# Side chains at the interface of a minibinder and an actinomycete cyclase

The target was a cyclase from Actinomycetes, possibly a single domain of it, with the sequence: MATFTLDRVIPAAPAAVFAASLDPALHVETMARYGETMVQGPADGVFTEGSTVTWRARHFGIPFRLTTVVFDINPPHRFCDRQIKGPFGAFHHEHVFIEHPEGTLMRDIITFRSPFGPLGALVDRLFMRAYMRRLIEERNDVLTVSVSARRA

The starting design was a three-helix minibinder of 68 residues: DQRRLQSAGAARAASRQIFERTPSGRVVRRLLDRAAARLEAGDDEFSDAELDELRRHLKRFIREYLAQ

Predicted starting complex, target first:
Amino acid sequence: MATFTLDRVIPAAPAAVFAASLDPALHVETMARYGETMVQGPADGVFTEGSTVTWRARHFGIPFRLTTVVFDINPPHRFCDRQIKGPFGAFHHEHVFIEHPEGTLMRDIITFRSPFGPLGALVDRLFMRAYMRRLIEERNDVLTVSVSARRA
Amino acid sequence: DQRRLQSAGAARAASRQIFERTPSGRVVRRLLDRAAARLEAGDDEFSDAELDELRRHLKRFIREYLAQ
């Protein structure tokens, strides 16, 4: 299993950052560079404990699908999602929102394994961790802009 | 203990099989075997050129793998 953590201070209250992080329309916007769309998910766009969602995106020039379940929802502090079907051997994302003097410390904890067996651990260490880290950094750049623009 | 060694050997062989299906996968496997040997010897400083070579072949391999 490979893991990394990203921290970012967002100039908005934890409840606002939490709500933005669970918003499917905003998630599509944050990953627009990869053509991401929601092909299956809650009809009303509201995630609850055990909600599933299927994303379609393009990486390495190839479209794929990722189905995740959202769980351990504790507003405005925390929620998790994990892969139940998709290209990983395993995937888990913990979202943490901590009060900060300048707004919210948003912490993303990613744990994953490629589907390539024991040799995949080297793929994860040498390539995939950096790739995944960059994807989440880009997502967080867009999220920060979107949440900050709503401040007024 | 011998069962654990045989089980680990089978898992590594199955993992190798994943990479052996295509020419790009076979290149990646050789690069990963080389990297593993260096890490076991305590040499974990990979040059940018070495990482770029792995990245190029790995990107092609992942593309082929996802297309199946």

The site was largely hydrophobic, formed by the target's P115–G117 loop, the helical stretch that follows it to F127, and the nearby F60 and I62. Binder helix 1 lay against the target's F116–L119, helix 2 against L122, V123 and R125, and helix 3 ran from L126 and F127 toward F60, I62, P115 and F116. Nothing was tested at the bench: all structures and all effects on binding came from computation.

Each candidate carried mutations in the binder and was compared with the best design so far, from which it was made. Both chains have an isoleucine at position 62, so that residue is always identified by its chain.

## Helix 1 and the target's F116–L119 segment

A11V decreased predicted affinity. The binder's A11 had only grazed the target's P118, and with valine the complex could not be modelled with confidence. Valine offers more hydrophobic surface, but its β-branched side chain suits a helix less well than alanine does and may have been awkward so near the proline ring.

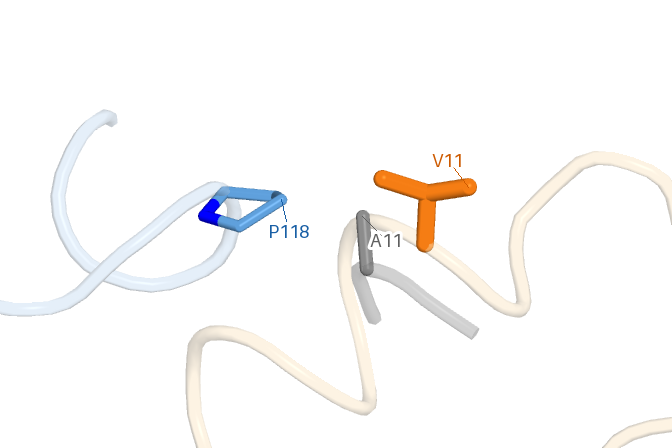
A11V overlaid on the earlier pose, with the old side chain in gray, the new one in orange and the target's P118 in blue. Each close-up shows one of several predicted models, with close polar atoms joined by dashes; the text counts only contacts that most of the models share.

A11S+R16F came out behind in the prediction. The light touch of A11 on the target's P118 and the packing of R16 on L119 gave way to an uncertain pose. Serine is also a poorer helix former than alanine, while phenylalanine replaced a flexible, charged chain with a rigid ring. Either mutation could have been responsible.

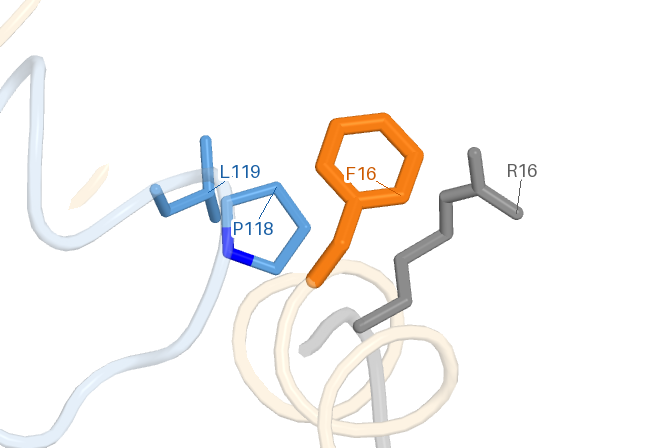
R16F beside the target's P118 and L119.

S15A was predicted to be damaging. The binder's S15 had hydrogen-bonded to the backbone of the target's F116 and L119 and packed against G117 and P118; the alanine variant had no reliable placement. Since the mutation removed only a hydroxyl, the likely cause was the loss of polar anchoring where the target's loop turns into a helix. Such hydrogen bonds can fix the register of an otherwise greasy interface.

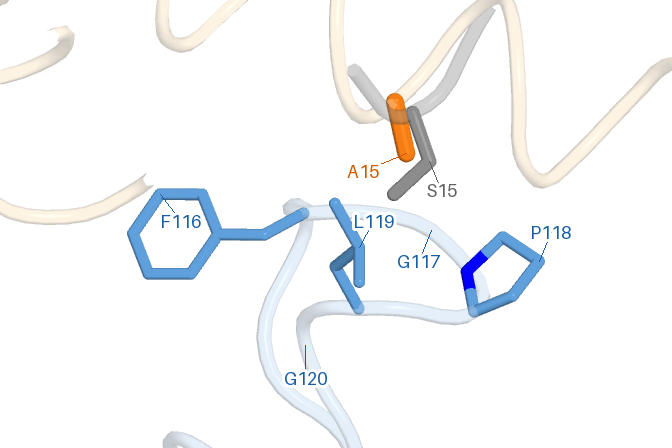
S15A superimposed on the earlier pose, with the target's F116, G117, P118, L119 and G120.

## Helices 2 and 3 against the target's helix and F60

With R29L+K59R, predicted affinity increased, and this candidate became the best design so far. On helix 2, L29 brushed the target's L119 just as lightly as R29 had. On helix 3, R59 packed against the target's F60, as K59 had. Leucine is a natural neighbour for another leucine, and arginine's flat guanidinium group can lie against an aromatic ring. However, the unchanged contacts did not explain the gain, and neither mutation was tried alone. Both were carried forward.

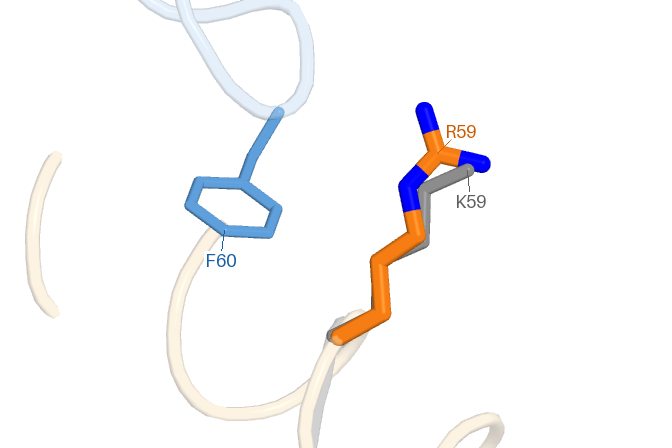
K59R next to the target's F60.

L32K+Y65H sharply decreased predicted affinity. The binder's L32 had rested on the target's L122 and V123, and Y65 on P115 and F116, but no dependable pose emerged for the variant. Lysine brought a charge to a nonpolar patch, and histidine offered a smaller, more polar ring. Both plausibly weakened the packing, in unknown proportions.

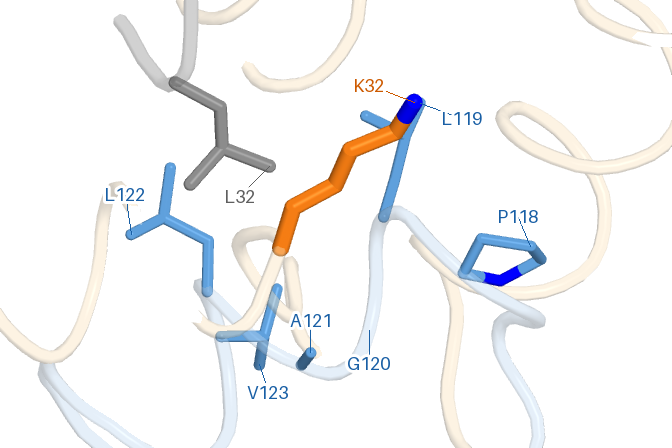
L32K laid over the earlier pose, alongside the target's helix from P118 to V123.

A36V+R55A fell far behind in the prediction. A36 had made only marginal contact with the target's L122, whereas R55 had packed on F127; the position of the mutated binder was uncertain. Alanine could not have matched arginine's reach to the ring, and valine may have disturbed helix 2, although the two effects could not be separated.

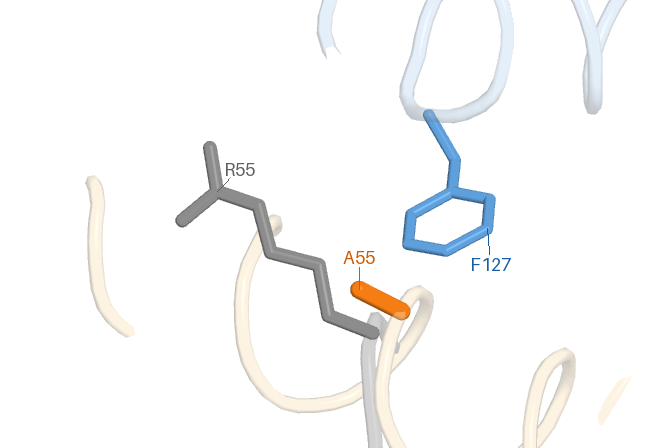
R55A shown on the earlier pose with the target's F127.

The binder mutations L58A+I62A were predicted to be severely damaging. L58 had packed against the target's V123 and F127, and the binder's I62 against F60, F116 and F127. No convincing complex was obtained once both were shortened. These residues sit one helical turn apart, so the pair of alanines probably left a hollow in the middle of the hydrophobic face.

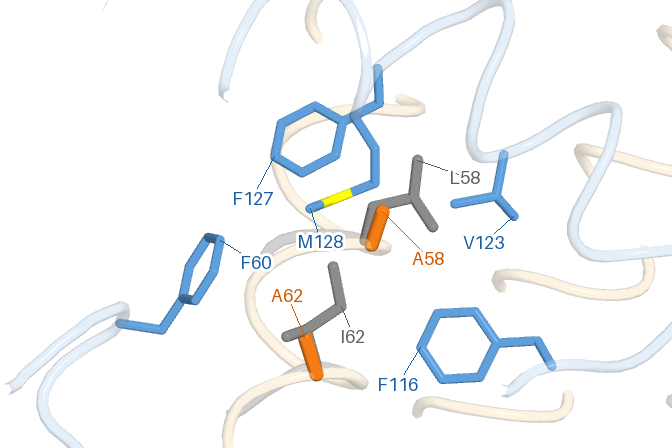
The binder's L58A and I62A on the earlier pose, among the target's F60, F116, V123, F127 and M128.

## Charged positions on helices 1 and 3

R16A+R63F brought a large decrease in predicted affinity. In the best design so far, R16 lay on the target's L119 and R63 on the target's F60 and I62; the variant could not be placed reliably. An arginine can pack through its aliphatic stem while keeping its charge in water, which neither a methyl group nor a phenyl ring reproduces. Both candidates that replaced R16 had lost ground, but each carried another mutation, so its importance remained an inference.

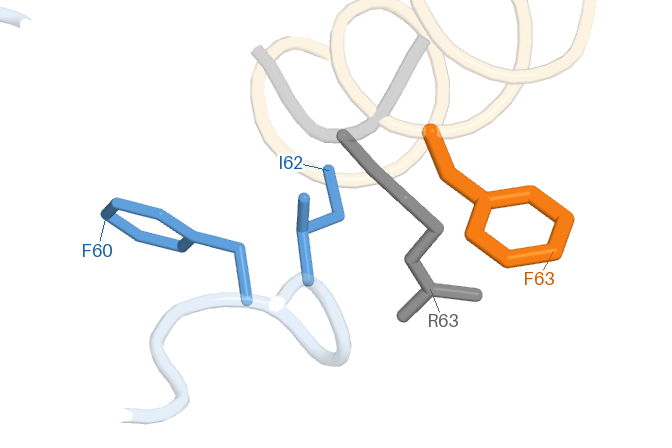
R63F near the target's F60 and I62.

E53R came out well behind in the prediction. The binder's E53, on helix 3, had no persistent contact with the target, yet the arginine variant lacked a trustworthy pose. The contacts gave no explanation. Reversing a charge in an already arginine-rich binder might have unsettled its own helices.

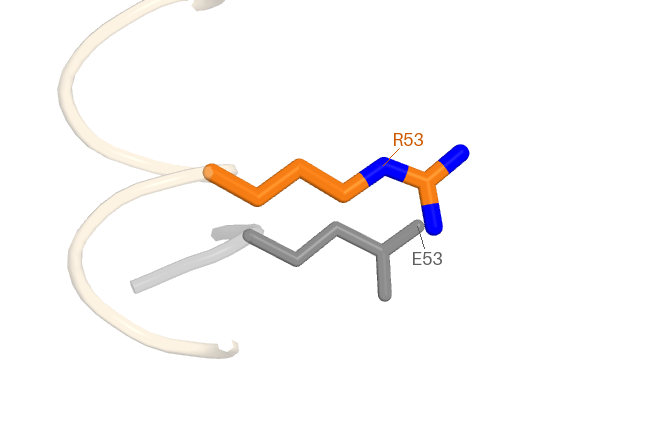
E53R, with no target residue near enough to be drawn.

## The binder face around the target's F116, V123 and F127

For I18L+F19M, predicted affinity decreased steeply. On helix 1, I18 had packed against the target's F116, and F19 against F116, L119 and V123. The variant's binding geometry was unresolved. Both replacements were hydrophobic, which suggested that shape mattered too: leucine branches differently from isoleucine, and methionine lacks the broad, rigid face of phenylalanine.

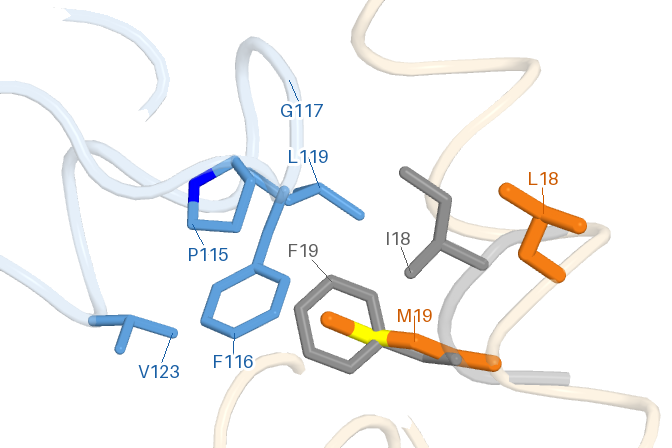
I18L and F19M overlaid on the earlier pose, with the target's P115, F116, G117, L119 and V123.

R12L+L58Y was predicted to be highly damaging. The binder's R12 had packed on the target's P118, and L58 on V123 and F127, but the double mutant gave no credible pose. Tyrosine may have crowded a space that suited leucine, or placed a hydroxyl among nonpolar groups. With L58A, this hinted at a preference for a medium-sized side chain, though position 58 was never changed alone and the loss of R12 could have contributed.

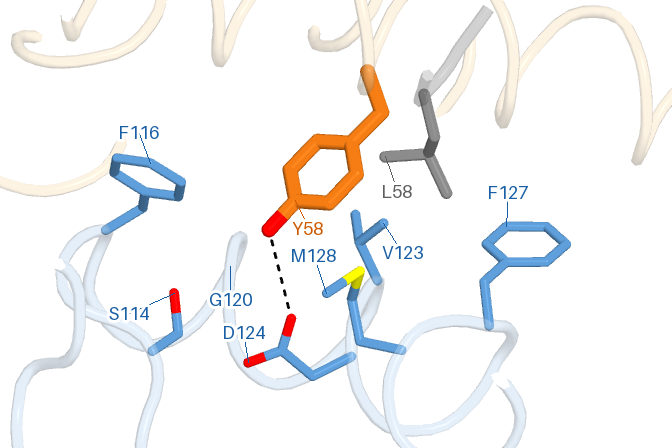
L58Y amid target residues including F116, V123, F127 and M128.

R55Y on its own ended up far behind in the prediction. Arginine had packed against the target's F127, and the tyrosine variant was not confidently positioned. An aromatic partner might seem suitable for a phenylalanine, but this result and the earlier candidate containing R55A were both consistent with a need for arginine's length, flexibility or charge.

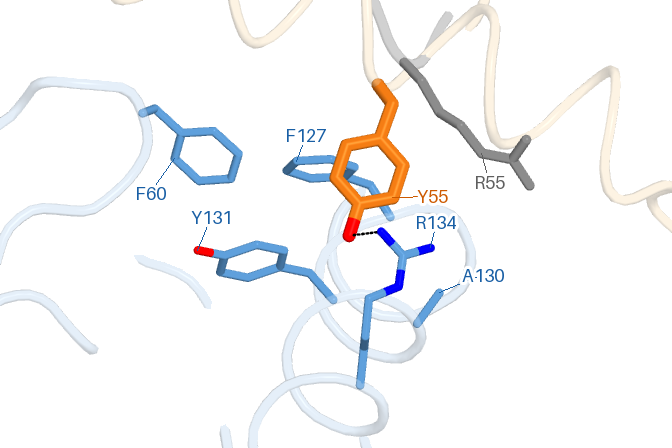
R55Y with the target's F60, F127, A130, Y131 and R134.

The binder mutations L32S+I62T greatly decreased predicted affinity. L32 had covered the target's L122 and V123, and the binder's I62 had met F60, F116 and F127; the new arrangement was too uncertain to interpret. Threonine retains isoleucine's branching, but both replacements were smaller and polar. As in the earlier pairs involving these positions, loss of nonpolar packing was a reasonable explanation that could not be assigned to one residue.

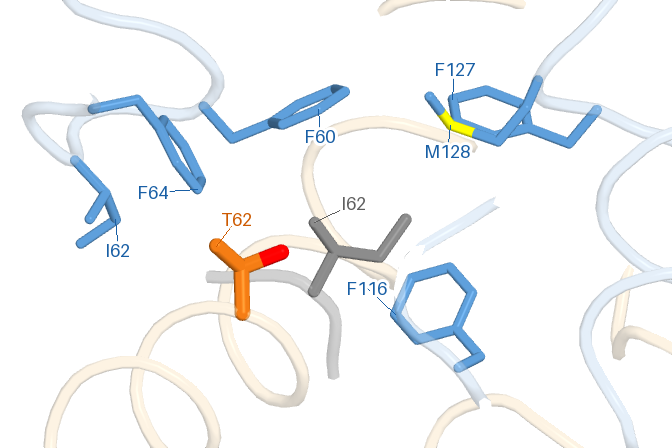
The binder's I62T facing the target's F60, I62, F64, F116, F127 and M128.

H57Y was predicted to do substantial damage. The binder's H57, on helix 3, had not been in steady contact with the target, and the variant yielded no reliable complex. The interface contacts did not account for this, although the larger ring could have interfered with the binder's own fold.

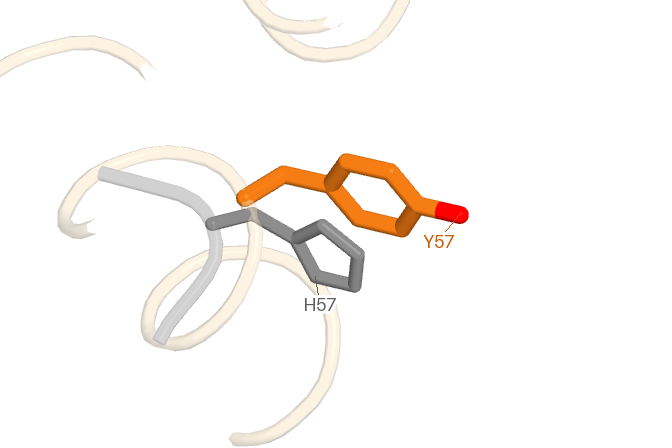
H57Y, which has no target residue close enough to be shown.

F61Y lowered predicted affinity by a wide margin. The binder's F61 had packed on the target's F116, whereas the tyrosine variant could not be placed with assurance. The only addition was a hydroxyl, which may have found neither room nor a hydrogen-bond partner in these nonpolar surroundings.

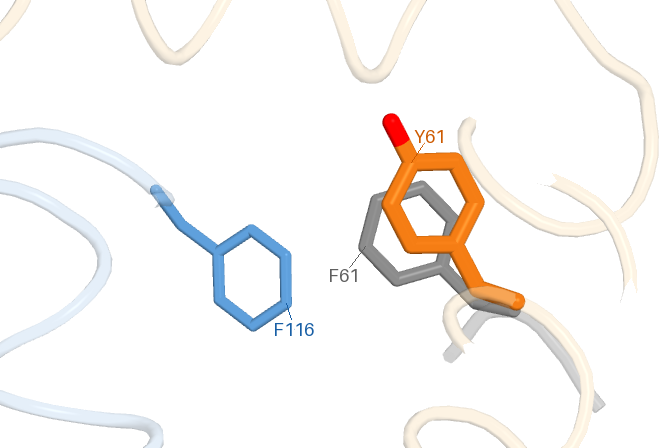
F61Y superimposed on the earlier pose beside the target's F116.

F19W also came out a long way behind in the prediction. The packing of F19 on the target's F116, L119 and V123 was replaced by a doubtful pose. Tryptophan kept the aromatic character but may have been too bulky. Together with the candidate containing F19M, this suggested a space closely matched to a phenyl ring.

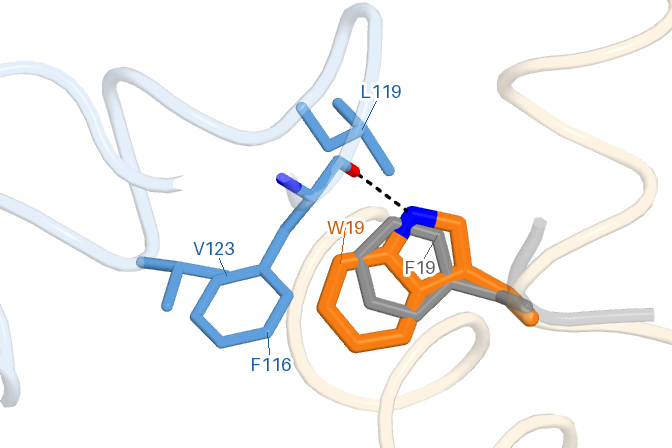
F19W against the target's F116, L119 and V123.

## The C-terminal end of helix 3

L66Y produced a large increase in predicted affinity and was carried forward in the new best design so far. The binder's L66 had packed on the target's I62. Y66 instead packed against the target's F64 and P87 and formed a hydrogen bond to the backbone of P87. Its longer side chain appeared to suit this edge of the site, with a ring for the aromatic and proline surfaces and a hydroxyl for the main chain. The binder's I62 lost its contact with the target's F116, a cost that was evidently outweighed.

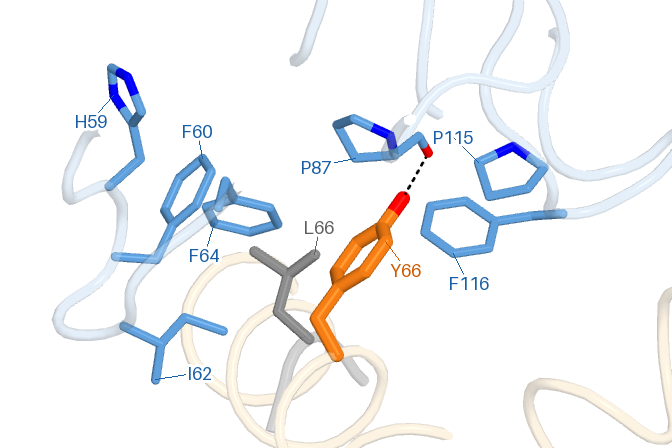
L66Y with nearby target residues, including F60, I62, F64, P87, P115 and F116.

Y66R was predicted to be very damaging. Tyrosine's packing on the target's F64 and P87, and its hydrogen bond to the P87 backbone, gave way to a complex that could not be modelled reliably. Arginine is long and can donate hydrogen bonds, but it is charged and flexible. The comparison of leucine, tyrosine and arginine suggested that this position benefited from a rigid ring and a polar tip together.

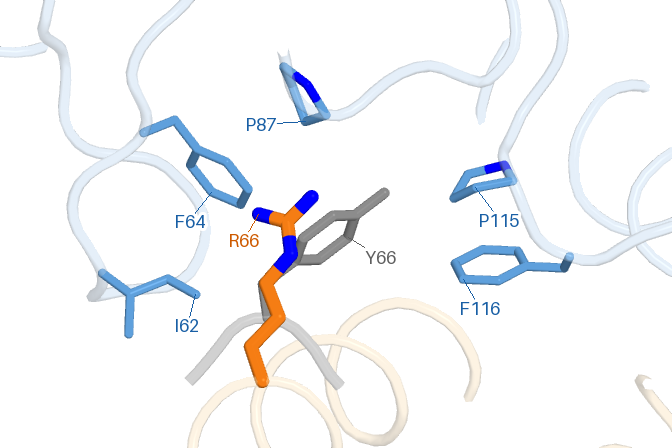
Y66R laid over the earlier pose, with the target's I62, F64, P87, P115 and F116.

## What the target asks of a binder

The best design overall carried R29L+K59R+L66Y. It came out far ahead of the starting design in the prediction, and its interface was modelled with confidence. In that model, the binder's R59 reached the target's F127 as well as F60, and the binder's loop residue F46 packed on L126. Its sequence was: DQRRLQSAGAARAASRQIFERTPSGRVVLRLLDRAAARLEAGDDEFSDAELDELRRHLRRFIREYYAQ

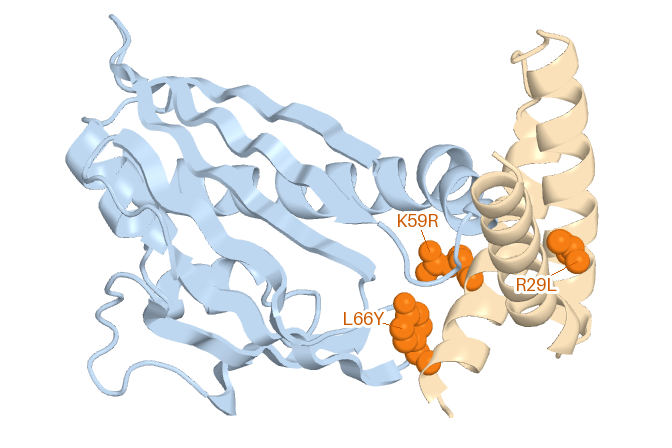
The whole final complex, with the target in pale blue, the binder in pale orange and the side chains that differ from the start as orange spheres.

The predictions favored a closely fitted hydrophobic face over the target's F60, F116, L119, L122, V123 and F127. On the binder, this meant phenylalanine at positions 19 and 61 and, on the less direct evidence of paired mutations, aliphatic side chains at I18, L32, L58 and I62, with Y65 against the target's P115 and F116. They also favored two binder hydroxyl residues that hydrogen-bonded to target backbone: S15 at F116 and L119, and Y66 at P87, where the ring also packed on F64. Around this face, the preferred design kept a small alanine at position 11 and arginine at 55, while L29 and R59 were supported only as a pair.

The predictions argued against shrinking the central hydrophobic side chains or making them polar, enlarging F19, adding a hydroxyl to F61, and placing arginine at position 66. Candidates that swapped the binder's R16, R55 or R63 for an aromatic residue all fared worse, as did E53R and H57Y away from the contacts. Because none of the losing candidates had a dependable pose, these results showed which mutations the predictions disfavored more securely than they showed why.